Tuning a minibinder against a DUF982 domain protein

The target is a DUF982 domain-containing protein from Phyllobacteriaceae, possibly just one domain of it.

Target sequence: MPDKRFDRPIYVRNGTYLVQEIADLQDALYFLEDWPENRRGTIYETARRACCAAWDGHYPLDAARKAFEGWARMTKILENETPVMPWMTAPREGRGGVPA

Starting minibinder, 94 residues: SKKEMKKIAEAQQAVLDELIEEMAEAIEKGPEAGKKAVKESFKRLAENGITITNPKLMKLYNEEKDEEEKSVIMIIILIDLILRNRFKIRELSQ

The site is mostly helical, with target Thr42, Ile43, Thr46 and Arg49 along one stretch and Lys66, Ala67, Gly70, Arg73 and Met74 along another. Target loops add His58, Tyr59 and Lys76. The binder lays helix 4 across this surface, flanked by helices 1 and 3.

All structures and binding effects here are computed predictions, not laboratory measurements. Each mutant is made from, and compared with, the best binder so far, called the template.

1. Aspartate 80 to asparagine comes with arginine 86 to phenylalanine. In helix 4, Asp80 forms a salt bridge with target Arg49, while Arg86 hydrogen-bonds to the target's His58 backbone and rests on its Tyr59. In this binder, the pair sharply reduces predicted binding. Asn80 only grazes target Thr46 and Arg49, and Phe86 lies against His58 and Tyr59 without the hydrogen bond. Either lost polar interaction could be responsible.

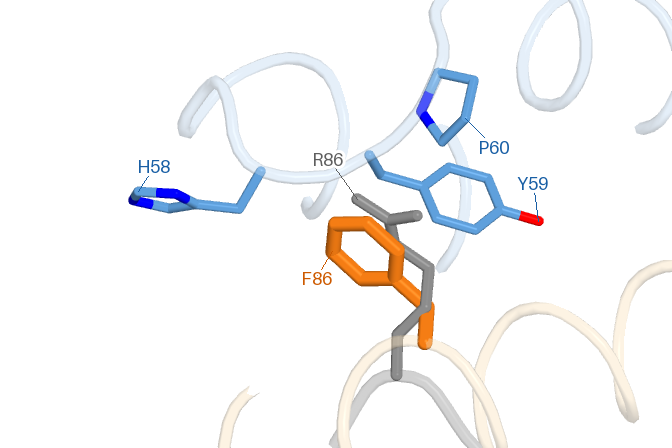
Arginine 86 to phenylalanine, with the old side chain gray, the new one orange, and target His58, Tyr59 and Pro60 blue. Only one of the repeated predictions is pictured each time, with dashes for its possible hydrogen bonds; some don't hold up in repeat predictions, and the text doesn't count them.

2. Glutamate 21 to aspartate is paired with arginine 84 to asparagine. Glu21, in helix 1, bridges to target Lys66 but sits near the similarly charged Asp62; Arg84, in helix 4, has no lasting target contact. Bottom line on this pair: improved predicted binding, so it becomes the template. Asp21 stays near target Asp62 and lacks the salt bridge in this model, while Asn84 hydrogen-bonds to target Arg49. A neutral partner plausibly suits that arginine better than another positive charge, though neither mutation is tested alone.

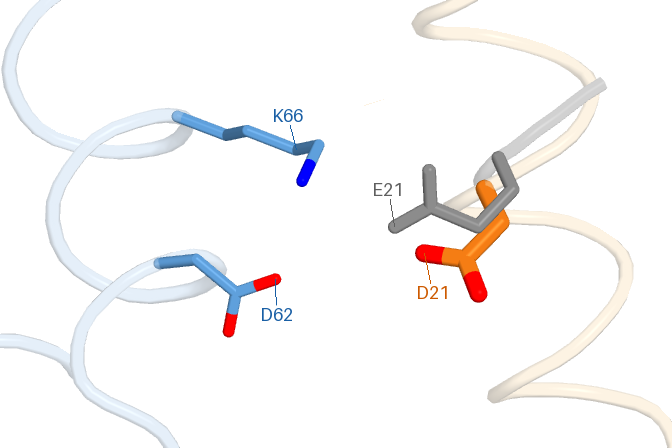
Glutamate 21 to aspartate beside target Asp62 and Lys66.

3. Alanine 11 to lysine accompanies aspartate 80 to phenylalanine. Ala11, in helix 1, makes no regular target contact, whereas Asp80 pairs with target Arg49. So here's the deal with this mutant: it is predicted to bind the target worse. Lys11 finds no partner either, and Phe80 merely brushes target Thr46 and Arg49. The missing salt bridge is the likelier cause.

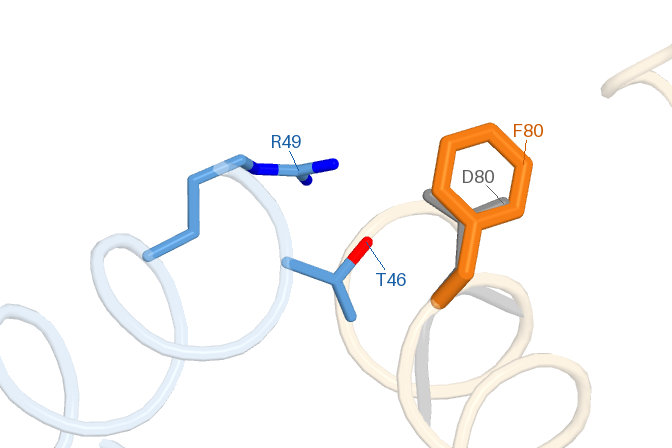
Aspartate 80 to phenylalanine beside target Thr46 and Arg49.

4. Isoleucine 76 to serine and isoleucine 79 to methionine change the middle of helix 4. Ile76 sits against target Ile43, Thr46 and Gly70, and Ile79 against target Thr46, Tyr59, Lys66 and Ala67. Applied to the template, the pair strongly disfavors modelled binding. The binder can no longer be placed reliably, so its new contacts are unknown. Disturbed hydrophobic packing is a reasonable guess.

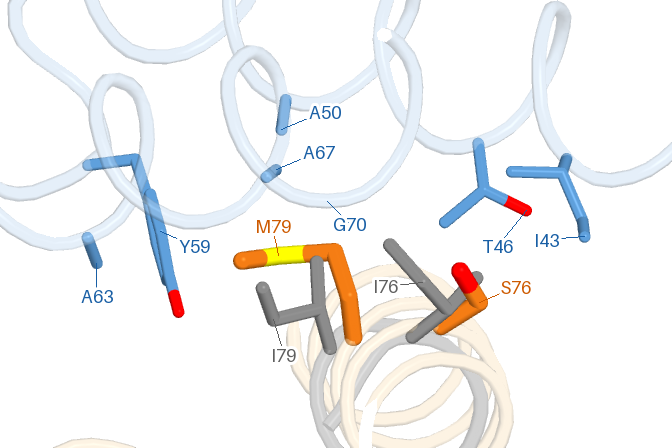
Isoleucine 76 to serine and isoleucine 79 to methionine, with target residues including Ile43, Thr46, Tyr59 and Ala67.

5. Glutamate 69 to serine joins valine 72 to arginine, both in helix 4. Glu69 touches target Met74 and bridges to Lys76; Val72 nestles against target Gly70, Arg73 and Met74. Binding is computed for the pair, which hurts it badly. Ser69 hardly reaches target Met74, Arg72 lies against target Arg73, and binder Ile79 loses target Lys66. Repulsion between the arginines and the lost salt bridge may both contribute.

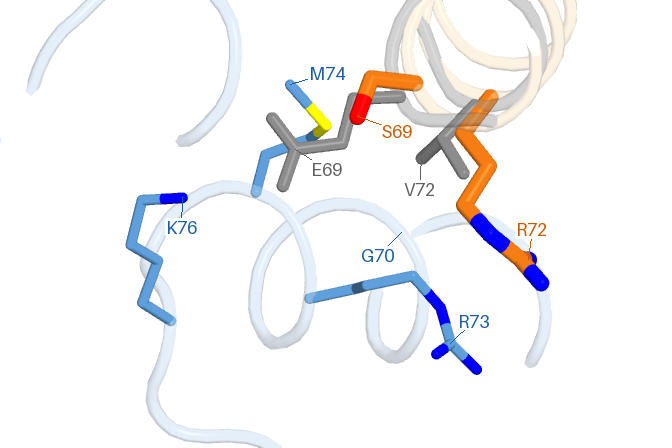
Glutamate 69 to serine and valine 72 to arginine near target Gly70, Arg73, Met74 and Lys76.

6. Valine 72 to methionine comes with arginine 90 to methionine. Val72 covers target Gly70, Arg73 and Met74, while Arg90, far along helix 4, skims target His58. Comment on this pair: it seems to hurt predicted binding a great deal. Met72 keeps the same neighbors and Met90 settles against target His58, so the contacts don't explain the drop.

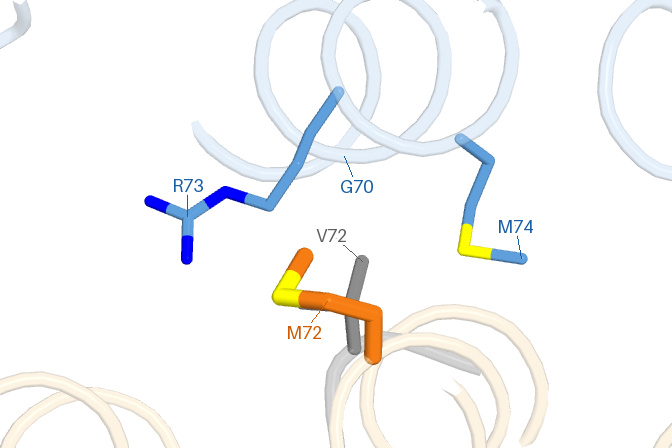
Valine 72 to methionine beside target Gly70, Arg73 and Met74.

7. Isoleucine 20 to arginine changes a helix 1 residue that leans on target Lys66. In this binder, the mutation reduces predicted binding. Arg20 touches target Ala63 instead. Isoleucine probably suits the hydrocarbon stem of the lysine better than a positively charged side chain does.

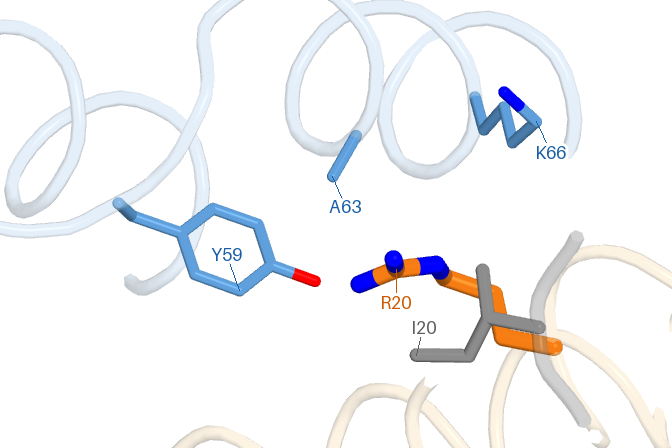
Isoleucine 20 to arginine near target Tyr59, Ala63 and Lys66.

8. Asparagine 54 to tyrosine is combined with glutamate 69 to arginine. Asn54, in a binder loop, lightly touches target Thr42; Glu69 contacts target Met74 and pairs with Lys76. Bottom line on these mutations: much poorer predicted binding. The model finds no trustworthy arrangement of the complex, and this mutant alone cannot separate the loop change from the charge reversal.

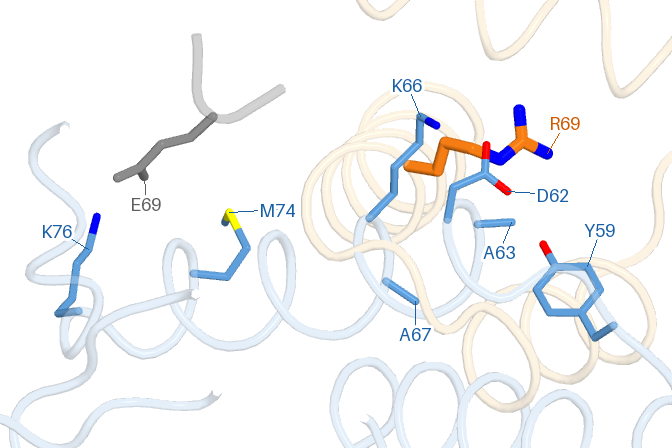
Glutamate 69 to arginine, overlaid on the template's pose, with target residues including Met74 and Lys76.

9. Valine 72 to histidine alters the residue over target Gly70, Arg73 and Met74. Here's the deal with this one: it is expected to bind worse. His72 hydrogen-bonds to target Arg73, and binder Glu69 gains a salt bridge to the same residue. However, binder positions 69 and 72 both lose target Met74, and binder Ala24 and Ile79 lose target Lys66. The larger ring apparently costs more in packing than the polar contacts repay.

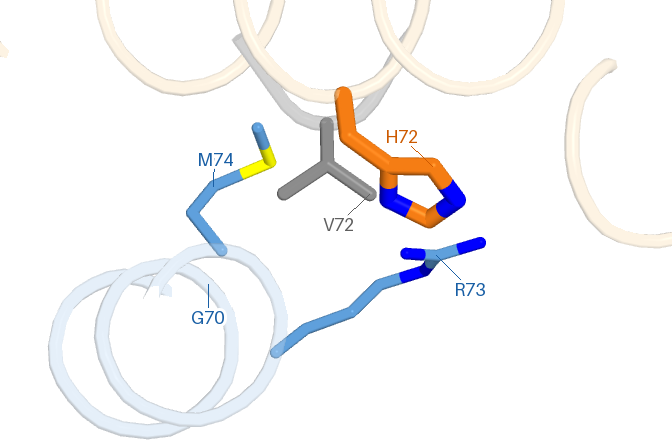
Valine 72 to histidine beside target Gly70, Arg73 and Met74.

10. Valine 72 to alanine accompanies isoleucine 79 to tyrosine. Val72 meets the patch around target Gly70, and Ile79 fits among target Thr46, Tyr59, Lys66 and Ala67. Applied to the template, the combination heavily disfavors predicted binding. No dependable pose emerges. Alanine may leave a gap, tyrosine may overfill its space, or both.

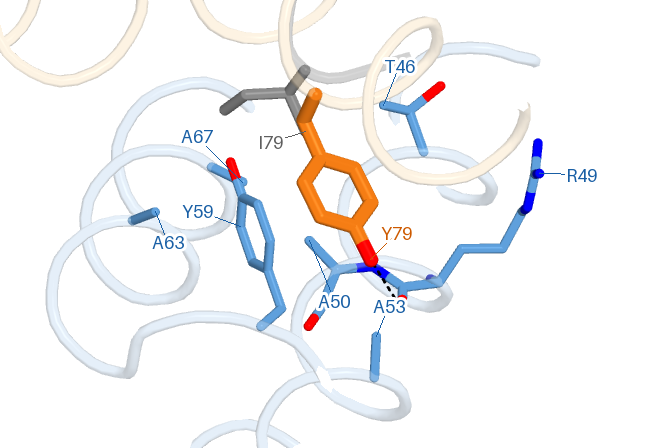
Isoleucine 79 to tyrosine among target residues including Thr46, Ala50, Tyr59 and Ala67.

11. Arginine 86 to tryptophan replaces the side chain that bonds to the target's His58 backbone and lies on its Tyr59. Binding is modelled for this mutation, which hurts it severely. Trp86 keeps both interactions and adds packing against target His58, so the contacts offer no clear reason. Phenylalanine here also belongs to a poor mutant, hinting that arginine's charge or flexibility matters.

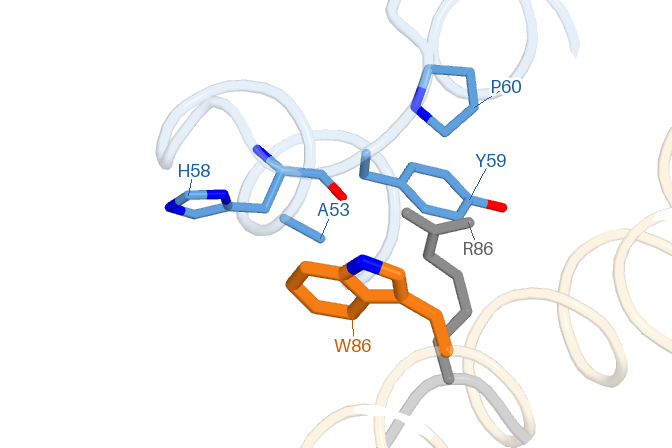
Arginine 86 to tryptophan near target Ala53, His58, Tyr59 and Pro60.

12. Asparagine 54 to leucine changes the loop residue that just reaches target Thr42. Comment on this mutation: it seems to hurt computed binding greatly. The binder's placement becomes uncertain, which so faint a contact hardly explains. Asparagine often supports turns and helix ends, so leucine here and tyrosine in mutant 8 may both disturb the binder's own shape.

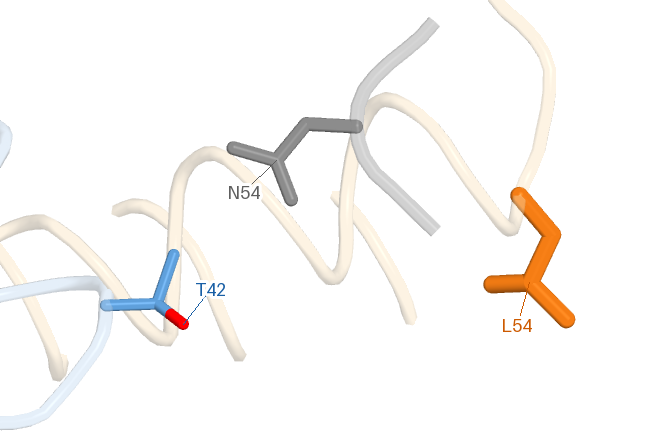
Asparagine 54 to leucine, overlaid on the template's pose, with target Thr42.

13. Lysine 56 to threonine comes with isoleucine 76 to glutamine. Lys56, in helix 3, rests on target Thr42, and Ile76 on target Ile43, Thr46 and Gly70. In this binder, the pair greatly reduces predicted binding. Thr56 keeps its contact, but Gln76 loses target Gly70. Binder Ile79 also loses target Lys66, and binder Arg86 its hydrogen bond. As in mutant 4, a polar residue at position 76 is a suspect, though not an isolated one.

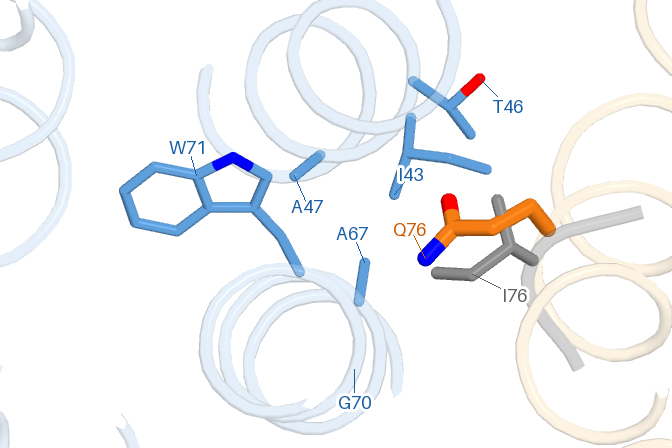
Isoleucine 76 to glutamine among target residues including Ile43, Thr46, Gly70 and Trp71.

14. Isoleucine 79 to methionine, on its own, changes the residue wedged among target Thr46, Tyr59, Lys66 and Ala67. Bottom line on this mutation: far poorer modelled binding. Met79 retains target Lys66 and Ala67 but gives up Thr46 and Tyr59. Hydrophobicity alone appears insufficient; isoleucine's branched shape probably lets it touch both sides of the pocket.

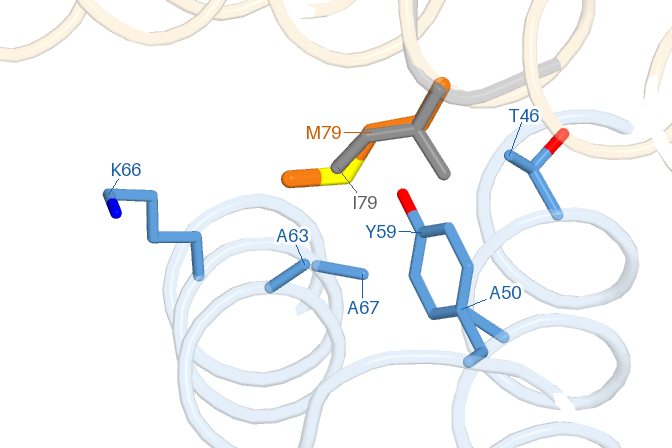
Isoleucine 79 to methionine among target residues including Thr46, Tyr59, Lys66 and Ala67.

15. Isoleucine 82 to serine changes a helix 4 residue lying against target Tyr59. So here's the deal with the serine mutant: it is predicted to bind better, and it becomes the template. Ser82 still touches target Tyr59 and now hydrogen-bonds to it. Binder Ile75 gains contact with target Lys66, although binder Arg86 loses its bond to the target's His58 backbone. A small hydroxyl side chain may satisfy the tyrosine while letting the helix settle closer.

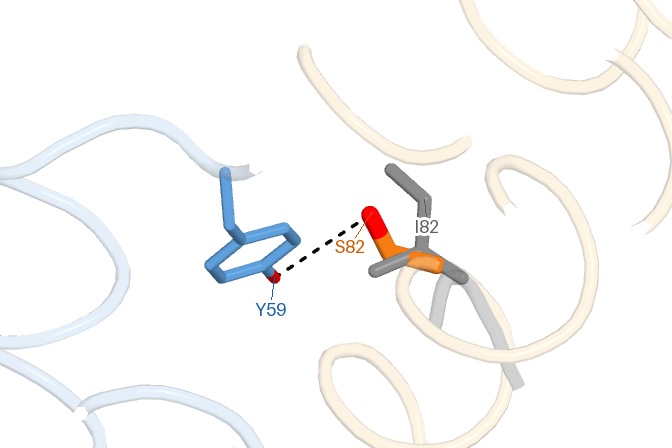
Isoleucine 82 to serine beside target Tyr59.

16. Glutamate 69 to arginine, by itself, reverses the charge that sits by target Met74 and pairs with Lys76. Applied to the template, it is roughly neutral for predicted binding. Arg69 still touches target Met74 and hydrogen-bonds to its backbone, perhaps offsetting repulsion from Lys76. This points to the loop mutation as the problem in mutant 8, although the template has since changed.

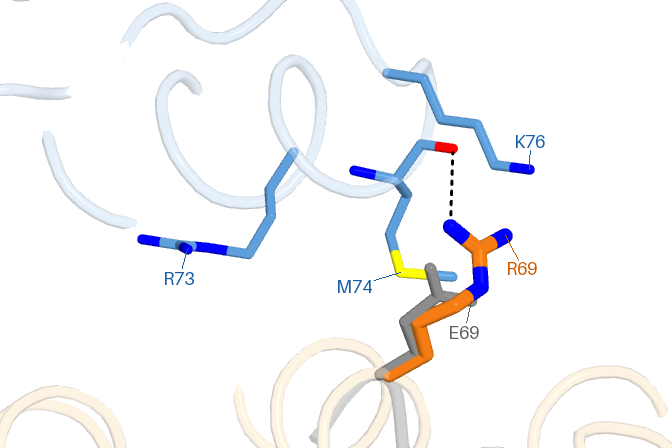
Glutamate 69 to arginine near target Arg73, Met74 and Lys76.

17. Glutamate 64 to aspartate joins glutamate 69 to aspartate. Glu64, in a loop, grazes target Met74; Glu69 touches the same residue and bridges to target Lys76. Binding is computed for the pair, which neither helps nor hurts appreciably. Asp64 has no persistent target contact, while Asp69 preserves both interactions, probably explaining the tolerance.

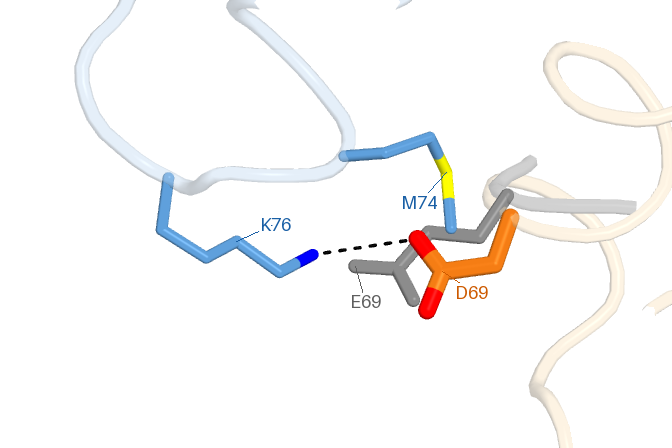
Glutamate 69 to aspartate beside target Met74 and Lys76.

18. Leucine 83 to lysine changes a helix 4 residue seated against target Arg49, Ala50 and Tyr59. Comment on this mutation: it seems to hurt predicted binding. Lys83 trades target Ala50 for Ala53, and binder Asp80 and Asn84 both lose their polar links to target Arg49. The added positive charge likely pushes that arginine from its partners.

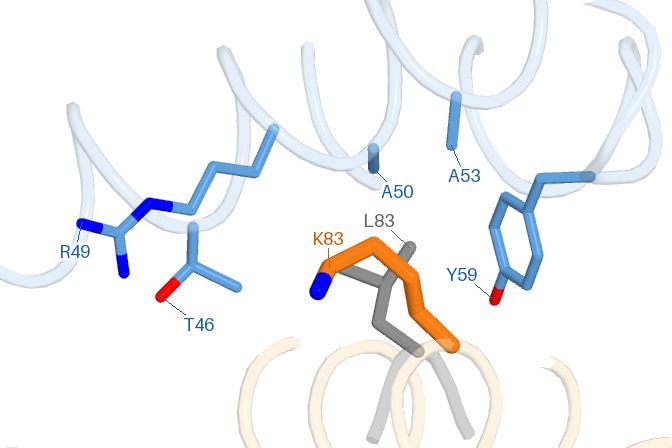
Leucine 83 to lysine near target Thr46, Arg49, Ala50, Ala53 and Tyr59.

The best design overall is mutant 15, carrying glutamate 21 to aspartate, isoleucine 82 to serine and arginine 84 to asparagine. It is predicted to bind far better than the start, with a confidently modelled interface in which binder Asp21 does bridge to target Lys66.

Final sequence: SKKEMKKIAEAQQAVLDELIDEMAEAIEKGPEAGKKAVKESFKRLAENGITITNPKLMKLYNEEKDEEEKSVIMIIILIDLSLNNRFKIRELSQ

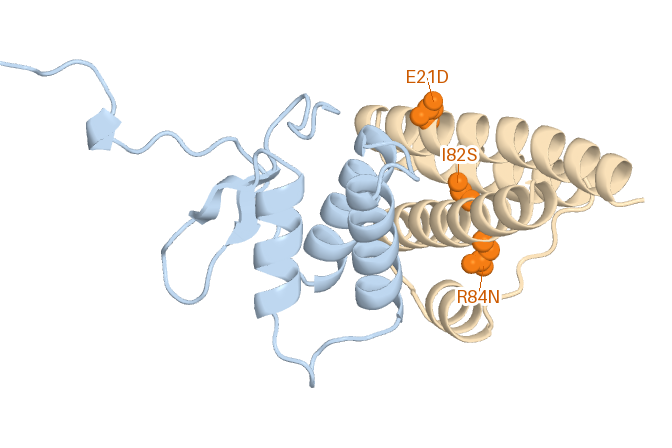
The final complex, with the target pale blue, the binder pale orange, and side chains that differ from the start as orange spheres.

So what does this target want? The predictions favor a closely fitted aliphatic stripe on binder helix 4: Val72 over target Gly70, Ile76 against target Ile43 and Thr46, and Ile79 and Leu83 beside target Tyr59. Around that stripe, they favor binder Asp80 and Asn84 as acidic and neutral partners for target Arg49, a small hydroxyl at binder position 82, and arginine at 86. Elsewhere on the binder, they favor keeping Ile20 and the loop's Asn54, while position 69 accepts either charge.

The changes they argue against are larger side chains at binder position 72, methionine at 79, positive charge at 20 or 83, aromatic rings at 86, and bulky hydrophobic residues at 54. Polar residues at 76 and removal of the acid at 80 also look unfavorable, though that evidence comes only from double mutants.